Nanobody substitutions at the interface with an XRE family transcriptional regulator from an Elusimicrobiota bacterium

The target is an XRE family transcriptional regulator from an Elusimicrobiota bacterium, and the chain used here may be only one domain of it. Proteins of this family typically bind DNA through a helix-turn-helix fold. The binder is a nanobody of 118 residues. Nothing described here has been made or tested in a laboratory: the structures and the binding effects alike are computed.

Target sequence: MDTLAGQVGKNIRRYRMARRLSQEQLSERVDIHYTFLGHIERGNRLPSLNTLCRLAQALRVPISAFLKGISQTVPHLDP

Starting nanobody sequence: QVQLQESGGGLVQAGGSLRLSCAASGYTGSIFFMGWYRQAPGKEREFVAAIILNLVTNYADSVKGRFTISRDNAKNTVYLQMNSLKPEDTAVYYCAAIGNWDSREVYWGQGTQVTVSS

Modelled complex:
């Protein structure tokens, strides 16, 4: 599990919870399976950029909100 | 294989300015992430500034208002304009790039020394 996917997933989960949406409710809005959203939030899967954009639209945040903190993870990624 | 070449480092007095450049070669297409990191002796490499998706700029709090990152997409080159330099900005500055969002593979330059004298 890499730290980039972990940070992106953490950001998504934070904004979903701020909107008081379950994973099932959010996944339905963006047309993905809720288990896939669970994997994304835990950092087991990195969403496609298209999926990331749809999540940003559903949560009414700019895509940059999900990218917060990823610059800090870069030194810890393998070459 | 992506190669990153930094340039523009040097010695400058406090209050001065420097402009760093990082040219990426060996990569075709858009680069997801290009950014600058710095490492002072005895410290961990720390984030300075980045451009993500050619749209989102991000800065460390310690450089906001003094440093500006920009990018020439036609050349896959990123620039760091450093103004109002302070002795605490002294470090080796490294360019980093992530080519493809999916790969998460990071490429690093060799670094360029910036020394700010008081």
């Amino acid at each position: 599990m890499d730290t980039l996917a972990g940070q992106v997933g953490k950001n998504i989960r934070r904004y979903r919870m701020a909107r008081r949406l379950s994973q099932e409710q959010l996944s339905e809005r963006v047309d993905i399976h809720y288990t896939f959203l669970g994997h994304i939030e835990r950092g087991n899967r990195l969403p496609s950029l298209n999926t990331l954009c749809r999540l940003a639209q559903a949560l009414r945040v700019p895509i940059s909100a999900f990218l917060k903190g990823i610059s800090q993870t870069v030194p810890h990624l393998d070459p | 294989q992506v190669q990153l070449q930094e340039s523009g480092g040097g010695l400058v007095q406090a209050g001065g300015s420097l402009r760093l450049s990082c040219a990426a070669s060996g990569y075709t297409g858009s680069i997801f992430f290009m950014g600058w990191y710095r490492q002072a002796p005895g410290k961990e490499r720390e984030f300075v500034a980045a451009i993500i998706l050619n749209l989102v700029t991000n800065y460390a709090d310690s450089v906001k208002g003094r440093f500006t990152i920009s990018r020439d997409n036609a050349k896959n080159t990123v620039y760091l304009q450093m103004n109002s330099l302070k002795p605490e900005d002294t470090a080796v500055y490294y360019c980093a790039a992530i080519g493809n969002w999916d790969s998460r593979e990071v490429y690093w330059g060799q670094g360029t020394q910036v020394t700010v004298s008081s």

Residues are numbered sequentially along each chain, so the nanobody numbers do not follow a standard antibody scheme.

The site on the target is mostly helical and mostly greasy. Leu4, Ala5, Val8, Leu49, Leu52, Ile63, Leu67, Ile70 and Val74 supply nonpolar surface, and the loop residues Leu46, Pro47 and Leu77 extend it. Polar features are fewer: Asp2, Ser48, Ser64, Ser71, Gln72 and His76.

In the starting model, the nanobody covers this surface with all three of its variable loops and part of its framework. From the first loop, Phe32 rests on target Ile70 and Phe33 sits against Ser71 and Val74. From the second, Ile52 meets Ile70 and Val56 meets Ser64. The third loop brings Trp101, which lies among Leu46, Leu49, Leu52 and Leu67; Arg104, which pairs with the charge of Asp2; and Val106, which touches Val74 and Leu77. Framework residues Tyr37, Phe47 and Trp108 cover the stretch from Ser71 to Pro75. This starting design is the first template.

Step 1 combines two substitutions, glycine 29 to phenylalanine in the first loop and glutamate 105 to threonine in the third. Gly29 has no steady contact with the target, and Glu105 only grazes target Pro79. Binding by the double variant is predicted to resemble that of the template, which stays as it is. Phe29 still finds nothing steady to touch. Thr105 settles more firmly against Pro79, but Phe32 loses its contact with Ile70. A small gain at one edge and a loss elsewhere may roughly cancel, though the pair cannot be separated.

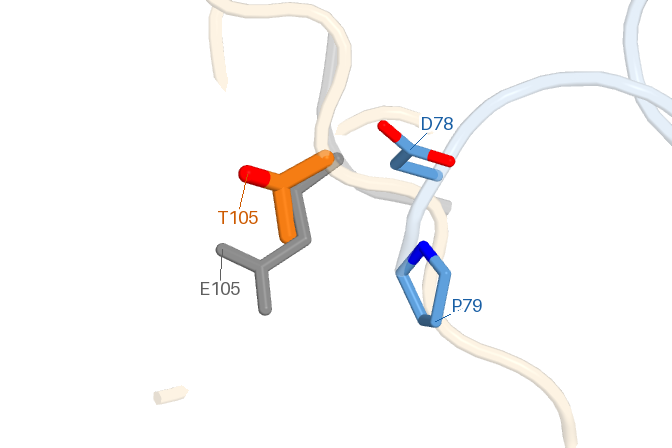
Glutamate 105 to threonine, with the old side chain in gray, the new one in orange, and target residues Asp78 and Pro79 in blue. Dashes in these pictures mark polar contacts in a single prediction; some don't hold up in repeat predictions, and the text doesn't count them.

Step 2 pairs phenylalanine 33 to tryptophan with leucine 53 to tryptophan. Phe33 sits against target Ser71 and Val74, while Leu53, in the second loop, makes only light contact with Leu49 and Leu67. In simulations of the complex with the target, the double variant is predicted to bind less favorably than the template, so neither substitution is kept. Trp53 does pack against Leu49 and Leu67, but the whole binder shifts. Trp33 now meets Val74 and Leu77, and Tyr37 loses both its hydrogen bond to the backbone of Ser71 and its contact with Pro75. The likely problem is bulk that the original placement cannot absorb, but this step does not say which tryptophan is responsible.

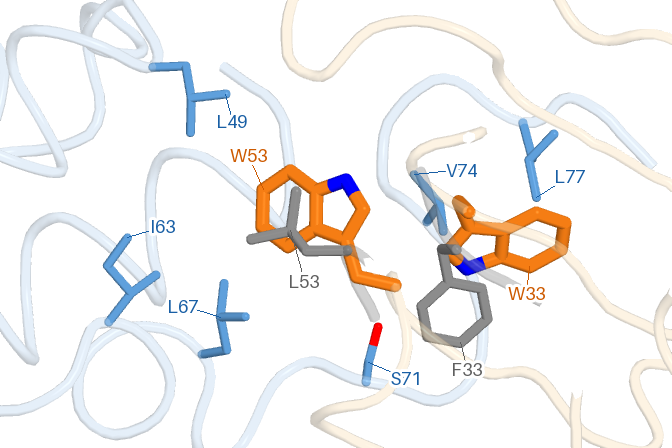
Phenylalanine 33 to tryptophan and leucine 53 to tryptophan, near target residues Leu49, Ile63, Leu67, Ser71, Val74 and Leu77.

Step 3 is tryptophan 101 to alanine. Trp101 has the broadest set of contacts in the third loop: its ring system lies against target Leu46, Leu49, Leu52 and Leu67, and its side chain hydrogen-bonds to the backbone of Pro47. Relative to the template, the substitution is predicted to make the interaction with the target weaker, and tryptophan stays. The model no longer settles on a placement it can trust, so no new contacts can be read. Alanine keeps almost none of the nonpolar surface and cannot form the side-chain hydrogen bond, which probably accounts for the loss.

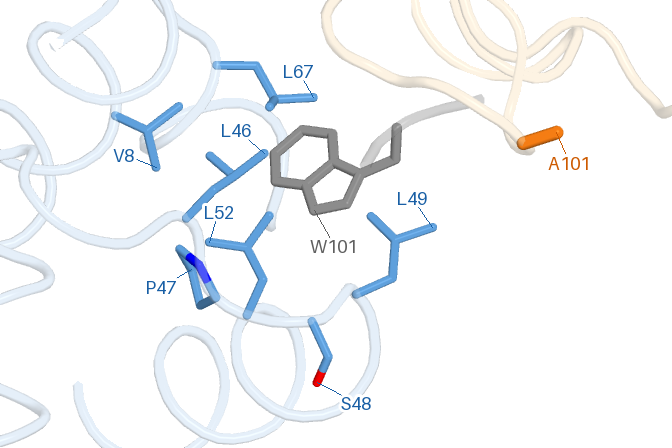
Tryptophan 101 to alanine, with the variant laid onto the template's pose, near target residues Val8, Leu46, Pro47, Ser48, Leu49, Leu52 and Leu67.

Step 4 joins asparagine 58 to methionine, in the second loop, with arginine 104 to glutamate, in the third. Asn58 lightly touches target Ser71. Arg104 forms a salt bridge with Asp2 and also lies against Leu4 and Leu46. Binding by the double variant is predicted to trail that of the template by a wide margin, and both original residues remain. The modelled placement is too uncertain to interpret. Putting a negative charge where a positive one faced Asp2 should turn attraction into repulsion, a plausible main cause, although the methionine is never tested apart from it.

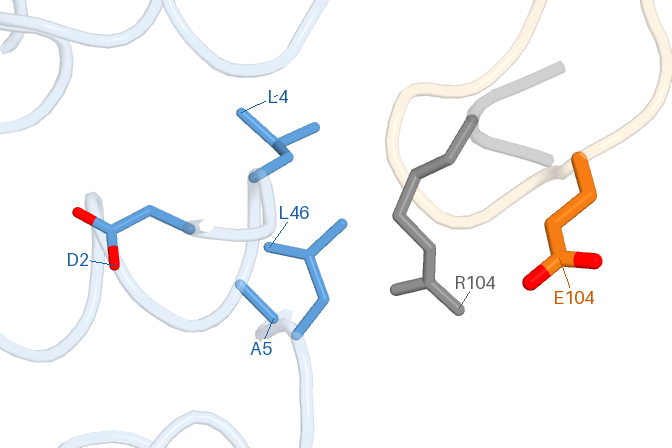
Arginine 104 to glutamate, near target residues Asp2, Leu4, Ala5 and Leu46.

Step 5 is glycine 99 to alanine, in the third loop. Gly99 has no steady contact with the target. In simulations of the complex, the variant is predicted to bind about as favorably as the template, and glycine is retained. Ala99 does not reach the target either. Around it, Trp101 gains a contact with Val8 while Phe32 lets go of Ile70. One added methyl group pointing at nothing on the target would be expected to matter little, which fits the result.

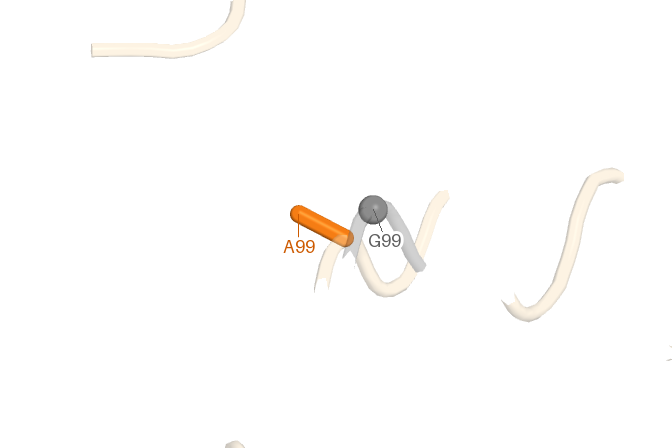
Glycine 99 to alanine, where no target residue is close enough to be drawn.

Step 6 returns to the first loop with phenylalanine 33 to tyrosine, tried alone. The ring of Phe33 lies against target Ser71 and Val74. Relative to the template, this substitution is predicted to make the interaction weaker, so phenylalanine stays. No dependable pose emerges for the variant. Tyrosine keeps the aromatic ring and adds only a hydroxyl, so the likely difficulty is a polar group in a place that suits a plain nonpolar ring.

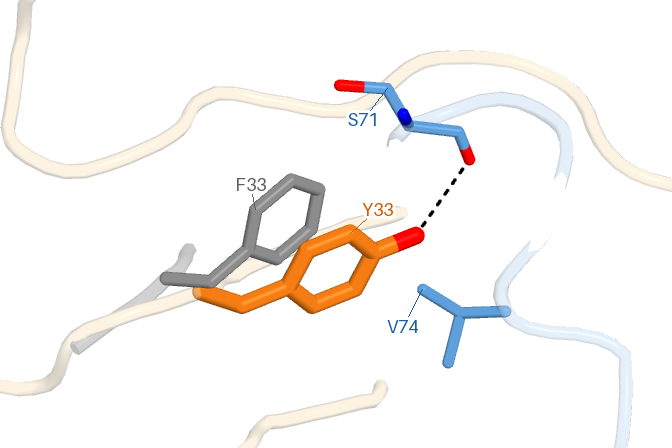
Phenylalanine 33 to tyrosine, near target residues Ser71 and Val74.

Step 7 is alanine 96 to tryptophan, at the start of the third loop. Ala96 is small and just brushes target Val74. Binding by the variant is predicted to fall far short of the template's, and alanine is kept. The model cannot place the complex with confidence. The probable reason is size: the position holds one of the smallest side chains, and tryptophan is the largest.

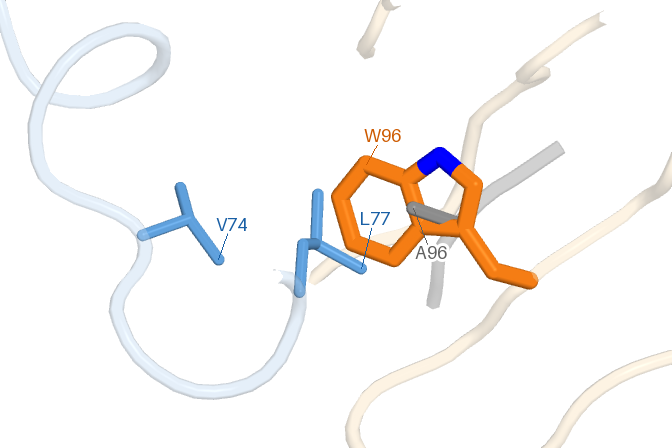
Alanine 96 to tryptophan, near target residues Val74 and Leu77.

Step 8 is phenylalanine 33 to tryptophan, this time without the change at position 53. The residue being replaced is the same one that covers target Ser71 and Val74. In simulations of the complex with the target, the single variant is predicted to bind much less favorably than the template, which is unchanged. Its pose is not reliable. Tryptophan is aromatic and nonpolar but larger than phenylalanine, so excess size is the likely fault. The double variant of step 2 is predicted to lose less, which hints that Trp53 offsets part of the damage, but tryptophan 53 has not been examined alone.

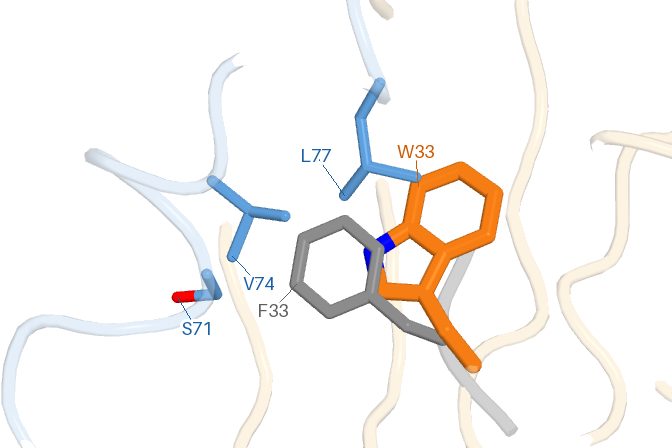
Phenylalanine 33 to tryptophan, near target residues Ser71, Val74 and Leu77.

Step 9 is glutamate 105 to aspartate. Glu105 lies at the rim of the interface, with a faint contact to target Pro79. Relative to the template, the substitution is predicted to make the interaction neither stronger nor weaker, and glutamate remains. Asp105 has the same faint contact with Pro79. The charge is preserved and the side chain is only slightly shorter, so a neutral result is unsurprising.

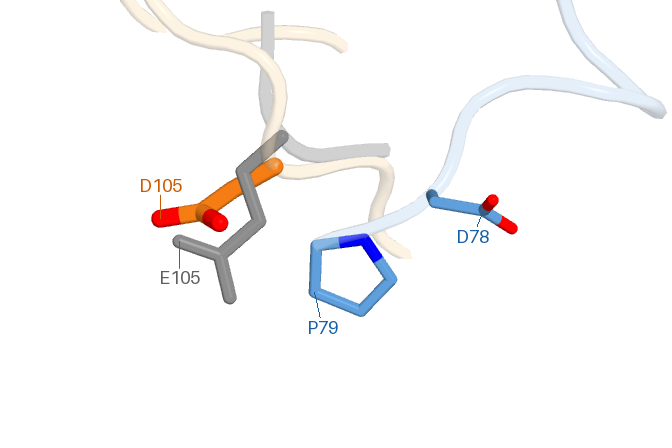
Glutamate 105 to aspartate, near target residues Asp78 and Pro79.

Step 10 is serine 103 to threonine, in the third loop between Trp101 and Arg104. Ser103 makes no steady contact with the target. Binding by the variant is predicted to surpass that of the template, so threonine 103 is carried forward. Thr103 does not touch the target either, and Phe32 even loses its contact with Ile70. The contacts therefore do not explain the gain. An indirect effect on the loop is possible, but nothing here demonstrates it.

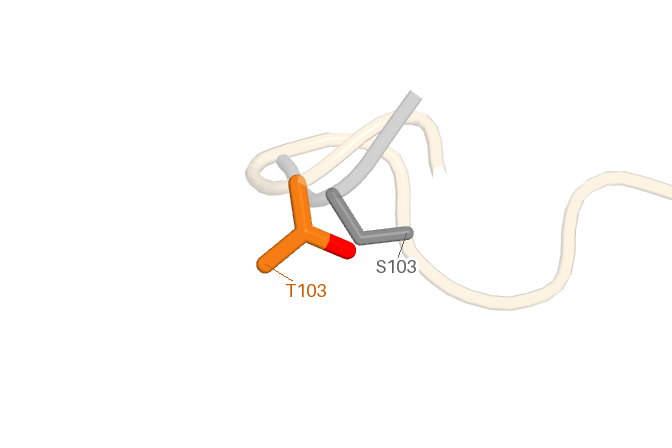
Serine 103 to threonine, where no target residue is close enough to be drawn.

Step 11, built on the template with Thr103, is phenylalanine 33 to threonine. Phe33 again supplies the contacts with target Ser71 and Val74. In simulations of the complex, the variant is predicted to bind far less favorably than the template, and phenylalanine stays. The pose is again unreliable. Threonine is smaller, more polar and has no ring, so it probably cannot replace the lost nonpolar cover.

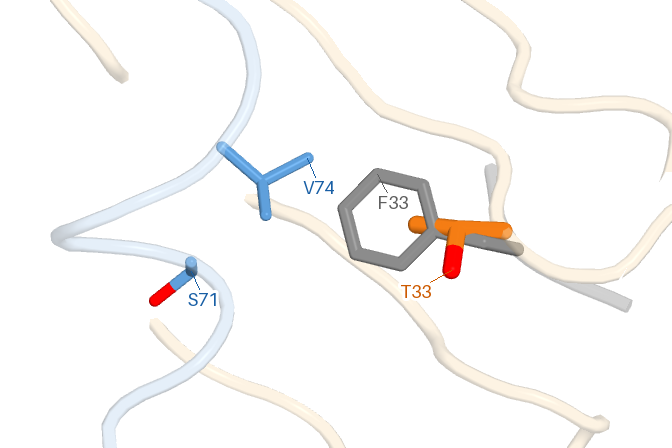
Phenylalanine 33 to threonine, near target residues Ser71 and Val74.

Step 12 combines leucine 55 to tyrosine, in the second loop, with valine 106 to arginine, in the third. Leu55 only skims target Ile63, whereas Val106 packs against Val74 and Leu77. Relative to the template, the pair is predicted to make the interaction stronger, and both substitutions join Thr103 in the new template. Tyr55 touches Ile63 as lightly as leucine did. Arg106 still lies against Val74 and Leu77, and its side chain adds hydrogen bonds to the backbone of Val74, Pro75 and Leu77. Nearby, Ile98 gains a contact with Leu77 and Trp108 loses one with Val74. The new hydrogen bonds are the likeliest source of the gain, but the two substitutions are not tested apart.

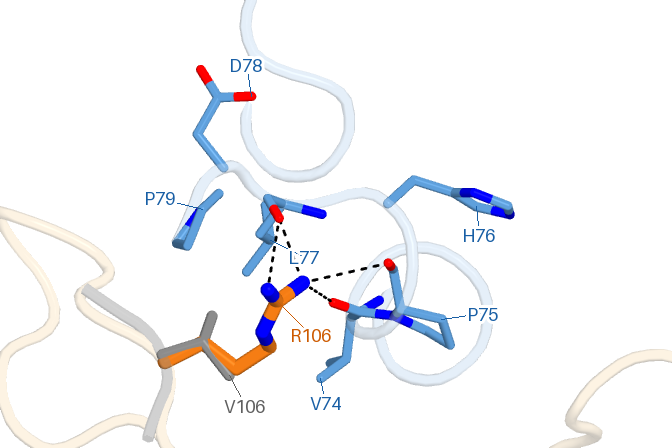
Valine 106 to arginine, near target residues Val74, Pro75, His76, Leu77, Asp78 and Pro79.

Step 13 is valine 56 to isoleucine, in the second loop. Val56 packs against target Ser64. Binding by the variant is predicted to exceed that of the template, so isoleucine 56 is carried forward with Thr103, Tyr55 and Arg106. Ile56 keeps the contact with Ser64, while neighboring Ile52 loses one with Leu67. The listed contacts show no clear gain, though the slightly larger nonpolar side chain may fill the space better.

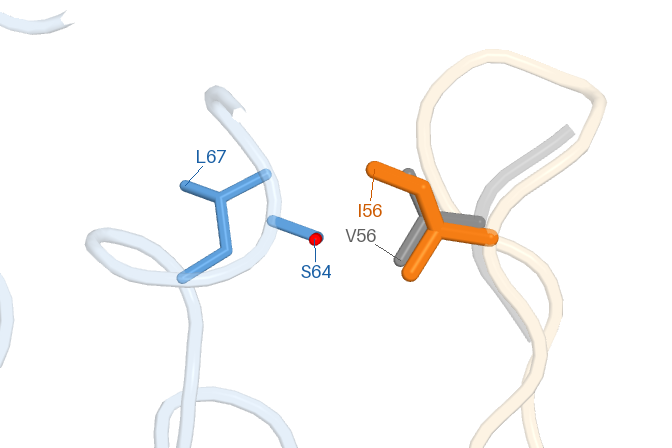
Valine 56 to isoleucine, near target residues Ser64 and Leu67.

Step 14 is isoleucine 52 to tyrosine. Ile52 sits in the second loop against target Ile70. In simulations of the complex with the target, the variant is predicted to bind far less favorably than the template, and isoleucine stays. Yet Tyr52 still packs on Ile70 and even gains a hydrogen bond to Ser71. The added contact evidently does not pay for the change; a larger, partly polar side chain is probably a poor fit here.

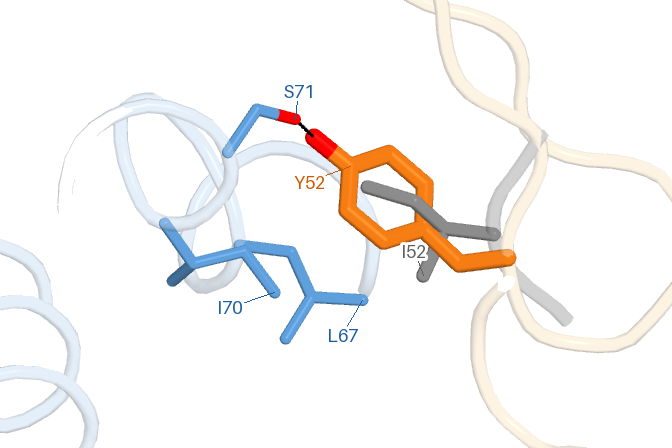
Isoleucine 52 to tyrosine, near target residues Leu67, Ile70 and Ser71.

Step 15 is isoleucine 56 to leucine, at the position altered in step 13. Ile56 lies against target Ser64. Relative to the template, the substitution is predicted to make the interaction weaker, so isoleucine is kept. Leu56 still meets Ser64, and Leu53 gains a contact with Leu67, so the contacts give no reason for the loss. Leucine and isoleucine are equally large and similarly nonpolar, which leaves the different branching of the side chain as a likely factor.

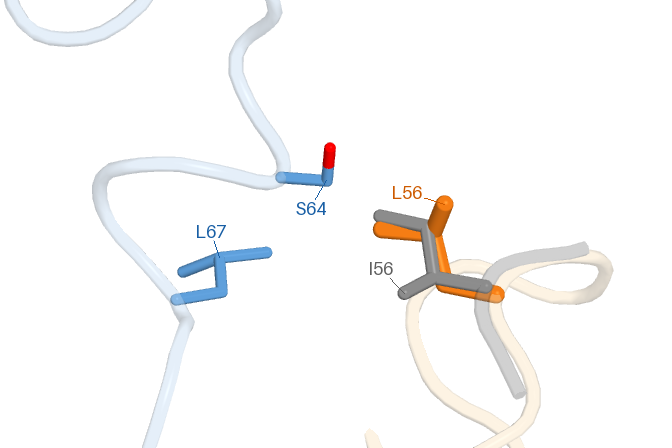
Isoleucine 56 to leucine, near target residues Ser64 and Leu67.

Step 16 is isoleucine 52 to threonine. The side chain at stake is again the one resting on target Ile70. Binding by the variant is predicted to trail that of the template by a large margin, and isoleucine remains. The model offers no trustworthy placement. Threonine is smaller than isoleucine and carries a hydroxyl, so a loss of nonpolar contact is the probable cause.

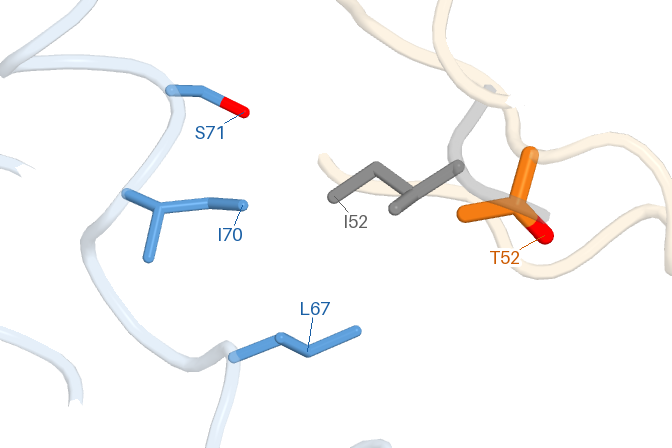
Isoleucine 52 to threonine, with the variant laid onto the template's pose, near target residues Leu67, Ile70 and Ser71.

The best design overall is therefore the template from step 13, which carries tyrosine 55, isoleucine 56, threonine 103 and arginine 106. Its binding is predicted to be far stronger than that of the starting design, and its modelled interface is held with moderate confidence.

Final nanobody sequence: QVQLQESGGGLVQAGGSLRLSCAASGYTGSIFFMGWYRQAPGKEREFVAAIILNYITNYADSVKGRFTISRDNAKNTVYLQMNSLKPEDTAVYYCAAIGNWDTRERYWGQGTQVTVSS

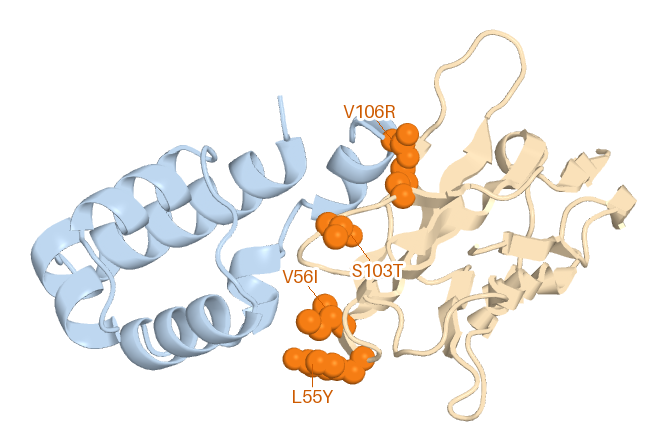
The whole final complex, with the target in pale blue, the nanobody in pale orange, and the side chains that differ from the start as orange spheres.

Taken together, the predictions favor a binder that meets this target with well-sized nonpolar side chains and a few well-placed polar ones. Position 33 calls for phenylalanine against Ser71 and Val74: tyrosine, tryptophan and threonine are all predicted to do worse there. Position 52 wants isoleucine against Ile70, since both tyrosine and threonine carry a large predicted cost. Position 56, facing Ser64, favors isoleucine over valine and over leucine. Position 101 needs a large side chain among the leucines, and tryptophan serves well; alanine is the only alternative tried.

Charge matters at the edges. A positive residue at 104 suits Asp2, and the glutamate variant is predicted to fare very badly, albeit alongside a change at 58. Arginine at 106 appears to suit the exposed backbone from Val74 to Leu77, although its predicted gain is shared with tyrosine 55. Threonine at 103 is predicted to help for reasons the contacts do not reveal. Position 105 seems tolerant, as aspartate changes nothing in the predictions and threonine, tested with a second substitution, does no visible harm.

The main things to avoid are bulk at position 96, polar groups at 33 and 52, and a negative charge facing Asp2. An extra contact is also no guarantee: tyrosine 52 gains a hydrogen bond and is still predicted to bind far less well.